Q: What surface does this minibinder cover on its target, a bacterial inorganic diphosphatase?

Target sequence: MNIPSKYWDFLTRLVTGSEIVIDRPKGSAHPRYPDFVYPLDYGYLKNTRSSDGDEVDVWLGSLNDKNINGIICTADIEDRDVEIKLLLGCTIEEIVMIIDIHNQGTQAAFFIAH

Starting binder: LLPMLYGFNISQLRRAIAFFRAKLADKPRPPSPSFRRQFEDILRDVEAVLQQKVDAGFGPNDNQ

Computed backbone of the complex, before any changes:
């Protein structure tokens, strides 16, 4: 499936035009599931809005260039929630880790590469 | 092929292949069929980009 280049261009503009706020740093525990430790910085784009009223979520990888790798589309049957999350500056290994994370327990997801 | 993969050098692509193969071989937590398909599709594209760079004569750490 080919996502139009305008969609990626607009996501890139949201990223470059927004402060990235990390509220779940690498090594921190999940507030509801304390056995889960974040393997990468996780946070959001300040002053953005997703369909649930919260800011757009981001995973921040270890590469210096924070280019958008793609999006992960999640569905959580327990939370009854469908979201997208941006992957920025991730190595290939980090992308695989994120896909794995979002396919555990009550959550399913697929990745769409930029 | 995925445009983002062309930004990785041969060393990075080889490391990713090793990581993917380890994930696919993990017997205590085998991936679901849909999840496994995602990994296999990514792995196939990583291998293709790696082969293209090897064929073009790039060194392991050459950028681009």
């Amino acid at each position: 499936m080919n996502i139009p280049s305008k969609y990626w261009d607009f996501l890139t503009r949201l990223v470059t035009g927004s402060e990235i706020v990390i509220d779940r740093p690498k090594g921190s525990a999940h507030p509801r599931y304390p056995d889960f430790v974040y393997p990468l910085d996780y946070g959001y784009l300040k002053n953005t809005r997703s369909s649930d009223g919260d800011e757009v979520d981001v995973w921040l990888g270890s590469l210096n260039d924070k280019n958008i790798n793609g999006i992960i589309c999640t569905a959580d049957i327990e939370d009854r929630d469908v979201e997208i999350k941006l992957l920025l500056g991730c190595t290939i290994e980090e992308i695989v880790m994120i896909i794995d994370i979002h396919n555990q327990g009550t959550q399913a997801a697929f990745f769409i590469a930029h | 092929l995925l445009p983002m993969l062309y930004g990785f050098n041969i060393s990075q692509l080889r490391r990713a292949i090793a990581f993917f193969r380890a994930k696919l071989a993990d017997k205590p937590r085998p991936p679901s069929p849909s999840f496994r398909r995602q990994f296999e599709d990514i792995l196939r594209d990583v291998e293709a980009v790696l082969q293209q760079k090897v064929d073009a004569g790039f060194g392991p750490n050459d950028n681009q």

A: It covers a target helix bearing hydrophobic Ile92, Ile95, Val96 and Ile99 and acidic Glu93 and Asp100, plus nearby loops and strands, including Phe111 and Ala113. Residues we name from 63 upward are the target's; lower numbers are the binder's. All structures and binding outcomes here are computed, not measured.

Q: Binder Phe39 rests on target Val96. What does tryptophan in place of Phe39 do?

A: The design ranks better and becomes the running best. The binder shifts, and Trp39 only grazes Val96 and Asp100, so its contacts don't explain the gain.

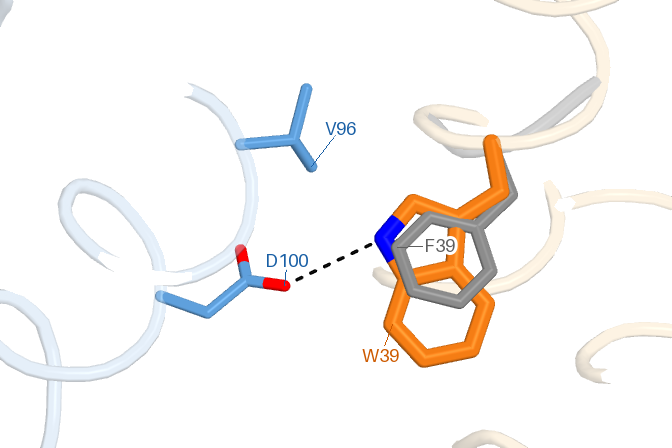
Tryptophan in place of Phe39 near Val96 and Asp100, with the old side chain gray, the new one orange and target residues blue. Throughout, dashed lines are the polar contacts of just the one model drawn; the discussion ignores those that don't recur across predictions.

Q: And phenylalanine in place of Ile42, which also lies against Val96?

A: Predicted affinity falls, so Ile42 stays. The ring reaches both Ile92 and Val96, so added contact alone doesn't ensure improvement.

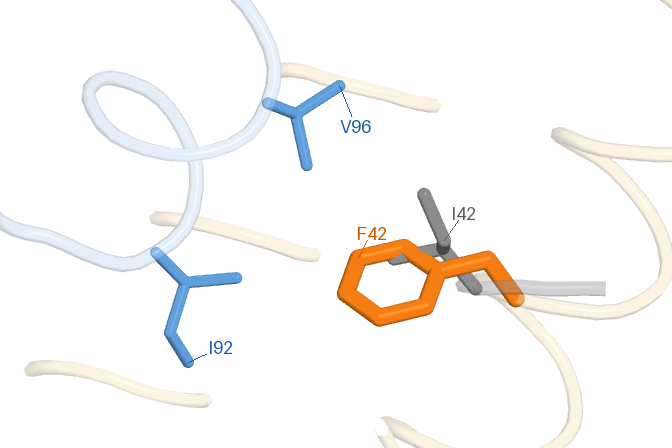
Phenylalanine in place of Ile42, with target Ile92 and Val96.

Q: Arg15 brushes Thr91 and Glu93, while Trp39 grazes Val96 and Asp100. What about lysine in place of Arg15 and leucine in place of Trp39?

A: The pair ranks worse and is dropped. In a shifted pose, Lys15 skims Glu93 and Leu39 meets Val96, which Ile42 loses. Position 39 may prefer a larger side chain, but neither substitution is isolated.

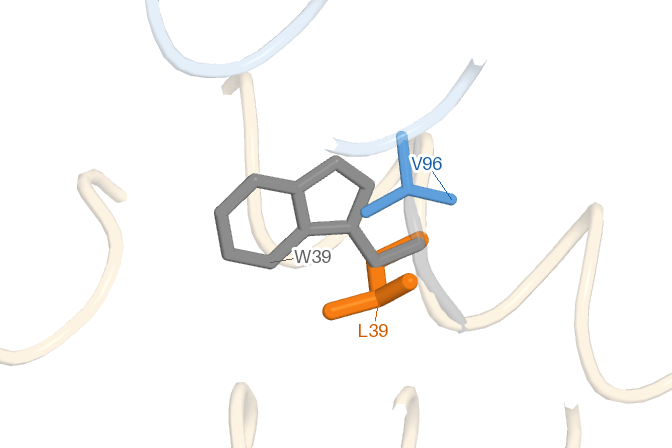
Leucine in place of Trp39, with target Val96.

Q: Leu2 has no stable contact, and Ile42 sits on Val96. What follows from proline in place of Leu2 and phenylalanine in place of Ile42?

A: The ranking is about level, and neither is kept. The binder shifts, setting Pro2 on Ala113, Pro3 and Met4 on His114, and Phe42 on Ile95 and Phe111. Gains near the binder's tip may offset a cost from the ring.

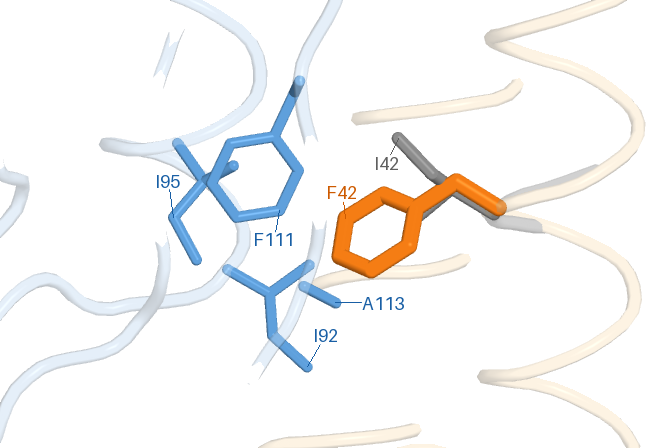
Phenylalanine in place of Ile42, with target Ile92, Ile95, Phe111 and Ala113.

Q: Leu5 touches Ile92, and Phe19 touches Glu93. How about proline in place of Leu5 and glutamate in place of Phe19?

A: Predicted affinity falls sharply, and both are discarded. No reliable pose emerges. Proline may disrupt the binder's first helix, and glutamate may repel Glu93.

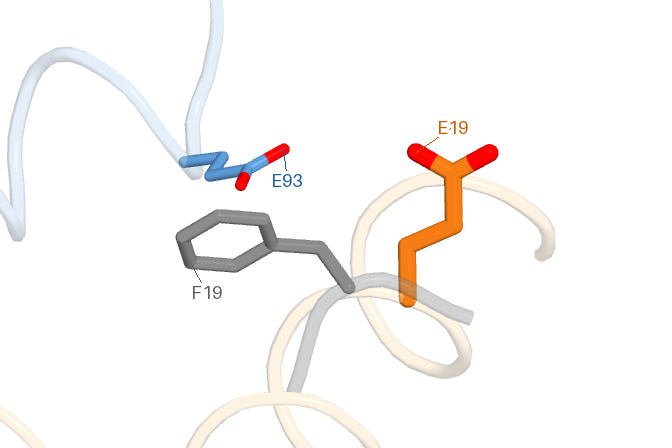
Glutamate in place of Phe19, with target Glu93.

Q: What about tryptophan in place of Gln12, which lightly touches target Leu63 and Ile92?

A: It ranks far worse, so Gln12 stays. The binder's placement becomes uncertain, perhaps because the bulky ring has no room.

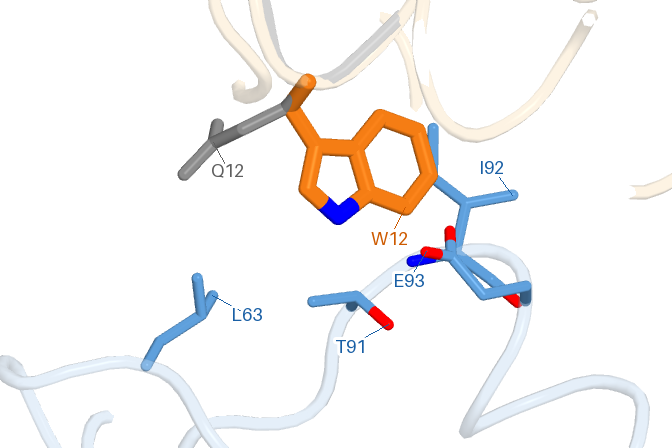
Tryptophan in place of Gln12, overlaid on the earlier pose near target Leu63 and Ile92.

Q: Ala16 contacts Ile92, Phe19 contacts Glu93, and Phe35 contacts Asp100. What of leucine in place of Ala16, glutamine in place of Phe19 and tyrosine in place of Phe35?

A: The predicted effect is strongly negative, and none carries forward. Leucine might crowd Ile92, but with three substitutions and no trustworthy pose, the cause is unclear.

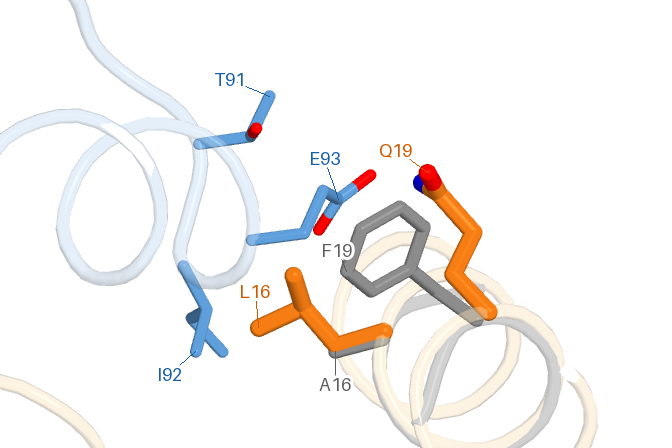
Glutamine in place of Phe19 and leucine in place of Ala16, overlaid on the earlier pose near target Thr91, Ile92 and Glu93.

Q: Phe8, in a loop, leans on Thr91 and Ile92; Gln38 skims Asp100. How do isoleucine in place of Phe8 and histidine in place of Gln38 fare?

A: They rank far worse, leaving the running best unchanged. No dependable arrangement is predicted. The aromatic ring may anchor the loop, though the histidine could also be responsible.

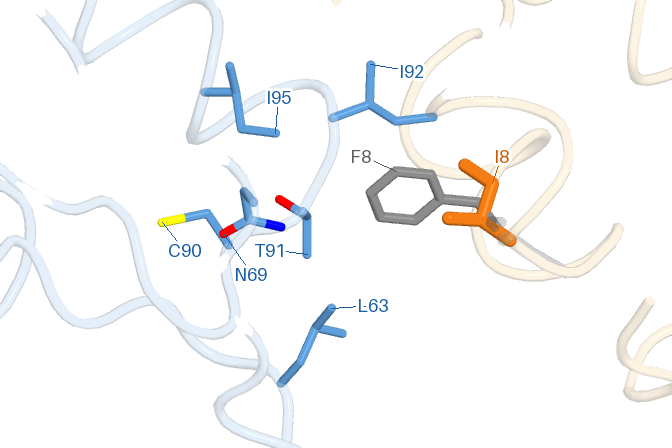
Isoleucine in place of Phe8, overlaid on the earlier pose near target Leu63, Thr91 and Ile92.

Q: Leu2 still lacks a steady partner, Ala16 meets Ile92, and Phe35 meets Asp100. What about proline in place of Leu2, glycine in place of Ala16 and leucine in place of Phe35?

A: Predicted affinity rises sharply, and all three enter the running best. The binder repositions: Pro2 meets Ala113, Gly16 brushes Ile92 and Glu93, and Leu35 reaches Asn103. Pro3 rests on His114, whose backbone hydrogen-bonds with that of Met4. Both designs with Pro2 reach His114, suggesting that proline helps arrange this end, but the credit belongs to the combination.

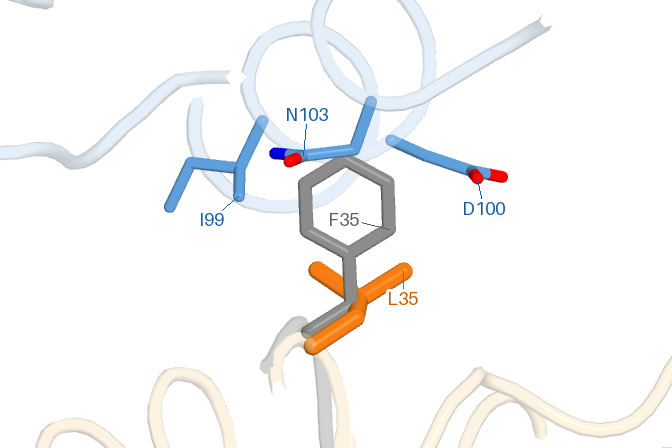
Leucine in place of Phe35, with target Ile99, Asp100 and Asn103.

Q: Ile42 now only grazes Ile99 and Phe111. What does threonine in place of Ile42 do?

A: The design ranks far worse and is set aside. Thr42 holds no steady contact; a smaller, polar side chain probably suits these hydrophobic surroundings poorly.

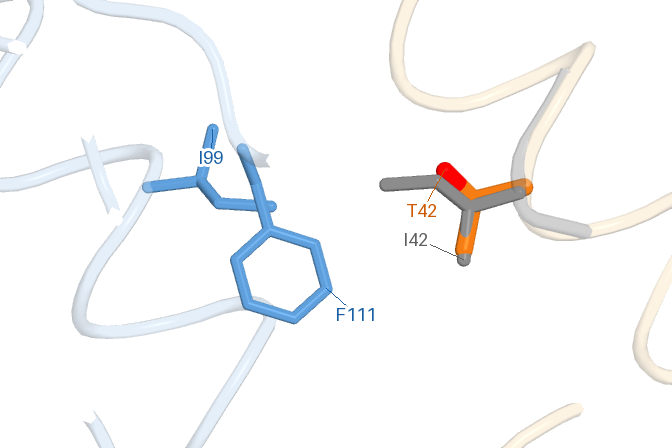
Threonine in place of Ile42, with target Ile99 and Phe111.

Q: Met4 nestles among Asn69, Ile95, Phe111, Ala113 and His114. And phenylalanine in place of Met4?

A: Predicted affinity falls steeply, so Met4 stays. Phe4 keeps Asn69, Ile95 and Ala113 but loses Phe111 and His114, including the backbone hydrogen bond. A rigid ring probably cannot fit as flexible methionine does.

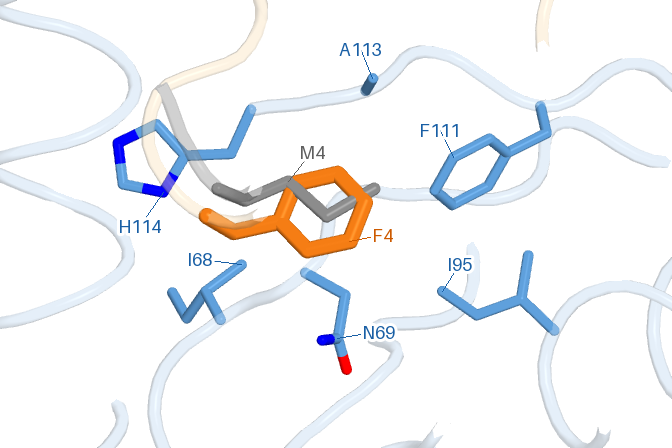
Phenylalanine in place of Met4, with target Asn69, Ile95, Phe111, Ala113 and His114.

Q: Phe20 covers Ile92 and Val96, while Ile42 skims Ile99 and Phe111. What comes of isoleucine in place of Phe20 and phenylalanine in place of Ile42?

A: The predicted effect is positive, making this the running best. Ile20 keeps Val96, Phe42 spans Ile92, Ile95 and Val96, and Trp39 hydrogen-bonds to the Val96 backbone, although Arg15 loses its salt bridge to Glu93. Since Phe42 alone ranks worse in an earlier background, the smaller residue at 20 or the intervening shift may make room for it.

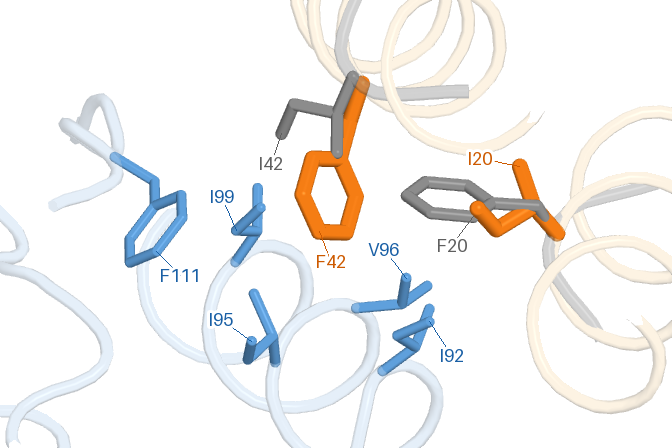
Phenylalanine in place of Ile42 and isoleucine in place of Phe20, with target Ile92, Ile95 and Val96.

Q: Gln12 brushes target Leu63 and Ile92; Phe19 lies across Glu93, Val96 and Met97. What about methionine in place of Gln12 and valine in place of Phe19?

A: Predicted affinity is essentially unchanged, and neither is adopted. Met12 settles on Leu63, while Val19 loses Met97. The Arg15 salt bridge returns and the Trp39 hydrogen bond goes, so gains and losses may cancel.

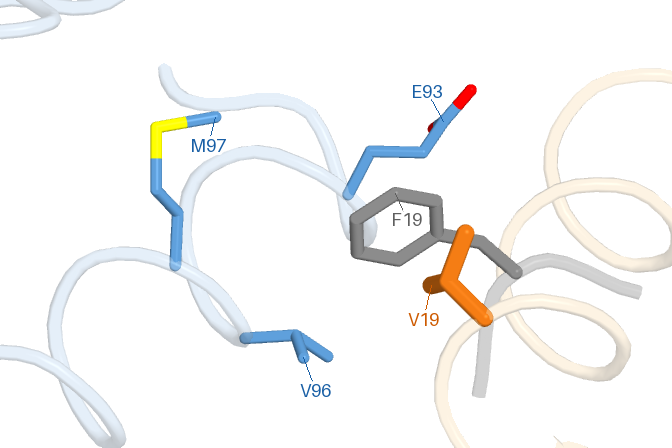
Valine in place of Phe19, with target Glu93, Val96 and Met97.

Q: Met4 fills its niche by Phe111, Gln12 brushes Leu63 and Ile92, and Phe42 spans the target helix. What of alanine in place of Met4, glutamate in place of Gln12 and leucine in place of Phe42?

A: This ranks about the same, and the running best stands. Ala4 retains Asn69, His114 and the backbone bond. Glu12 touches lightly as before, and Leu42 only skims Ile95, Val96 and Ile99. A restored salt bridge from Arg15 to Glu93 may compensate for lost packing.

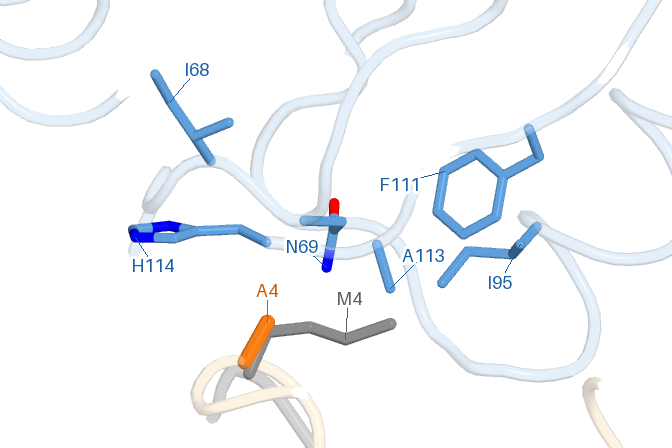
Alanine in place of Met4, with target Asn69, Phe111 and His114.

Q: Gln38 touches Phe110 and hydrogen-bonds to the Ala109 backbone; Trp39 bonds to the Val96 backbone and covers Val96, Ile99 and Asp100. How about tyrosine in place of each?

A: The predicted effect is negative, so both are dropped. Tyr38 meets Ile99 and bonds to the Phe111 backbone; Tyr39 keeps Val96 and Ile99 and bonds to Asp100. These hydrogen bonds may be worth less than those they replace.

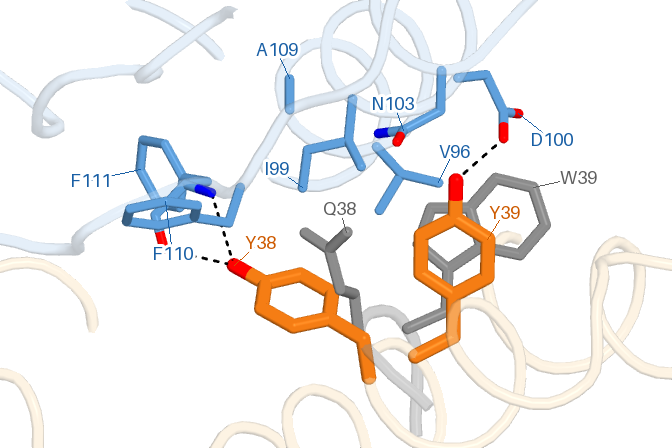
Tyrosine in place of both Gln38 and Trp39, with target Val96, Ile99, Asp100, Ala109 and Phe111.

Q: Met4 occupies its niche, bonded to His114, and Phe8 leans on Thr91 and Ile92. What about leucine in place of Met4 and valine in place of Phe8?

A: The design ranks worse and isn't kept. Leu4 gains a hydrogen bond from its backbone to Asn69 but loses Ile95 and His114, while Val8 touches only target Leu63. Either branched side chain may fit less well.

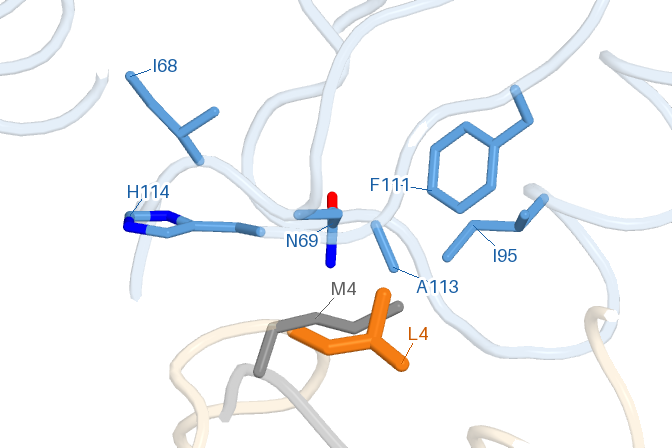
Leucine in place of Met4, with target Asn69, Ile95, Phe111 and His114.

Q: Which design ranks best overall?

A: It is this one: LPPMLYGFNISQLRRGIAFIRAKLADKPRPPSPSLRRQWEDFLRDVEAVLQQKVDAGFGPNDNQ

It carries Pro2, Gly16, Ile20, Leu35, Trp39 and Phe42, and ranks far better than the start, with a confidently predicted interface.

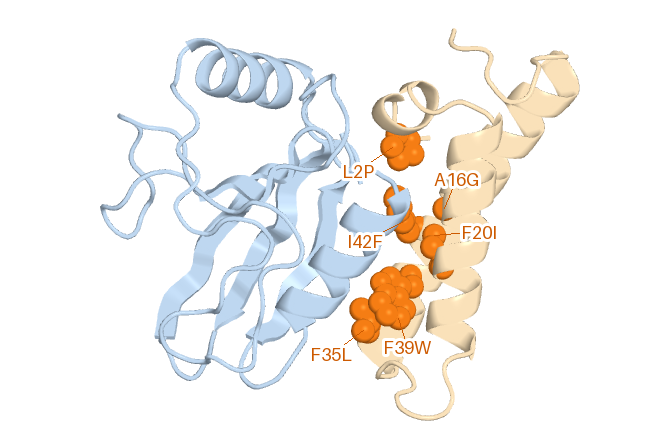
The final complex, with the target pale blue, the binder pale orange and substituted side chains as orange spheres.

Q: What does this target want from a binder?

A: The predictions favor hydrophobic cover along the target helix from Ile92 to Ile99: aromatic Phe8, Trp39 and Phe42, alongside smaller Gly16, Ile20 and Leu35. Near target Ala113 and His114, they favor Pro2 and flexible Met4, with the backbone hydrogen bond preserved. Among polar contacts, Lys23 pairs with Asp100 and Gln38 bonds to Ala109, though neither is tested alone.

They disfavor phenylalanine at binder position 4, tryptophan at 12 and threonine at 42, and possibly proline at 5 or an acid facing Glu93. The ring at 42 is favored only in combination, so its value appears to depend on its neighbors and the pose.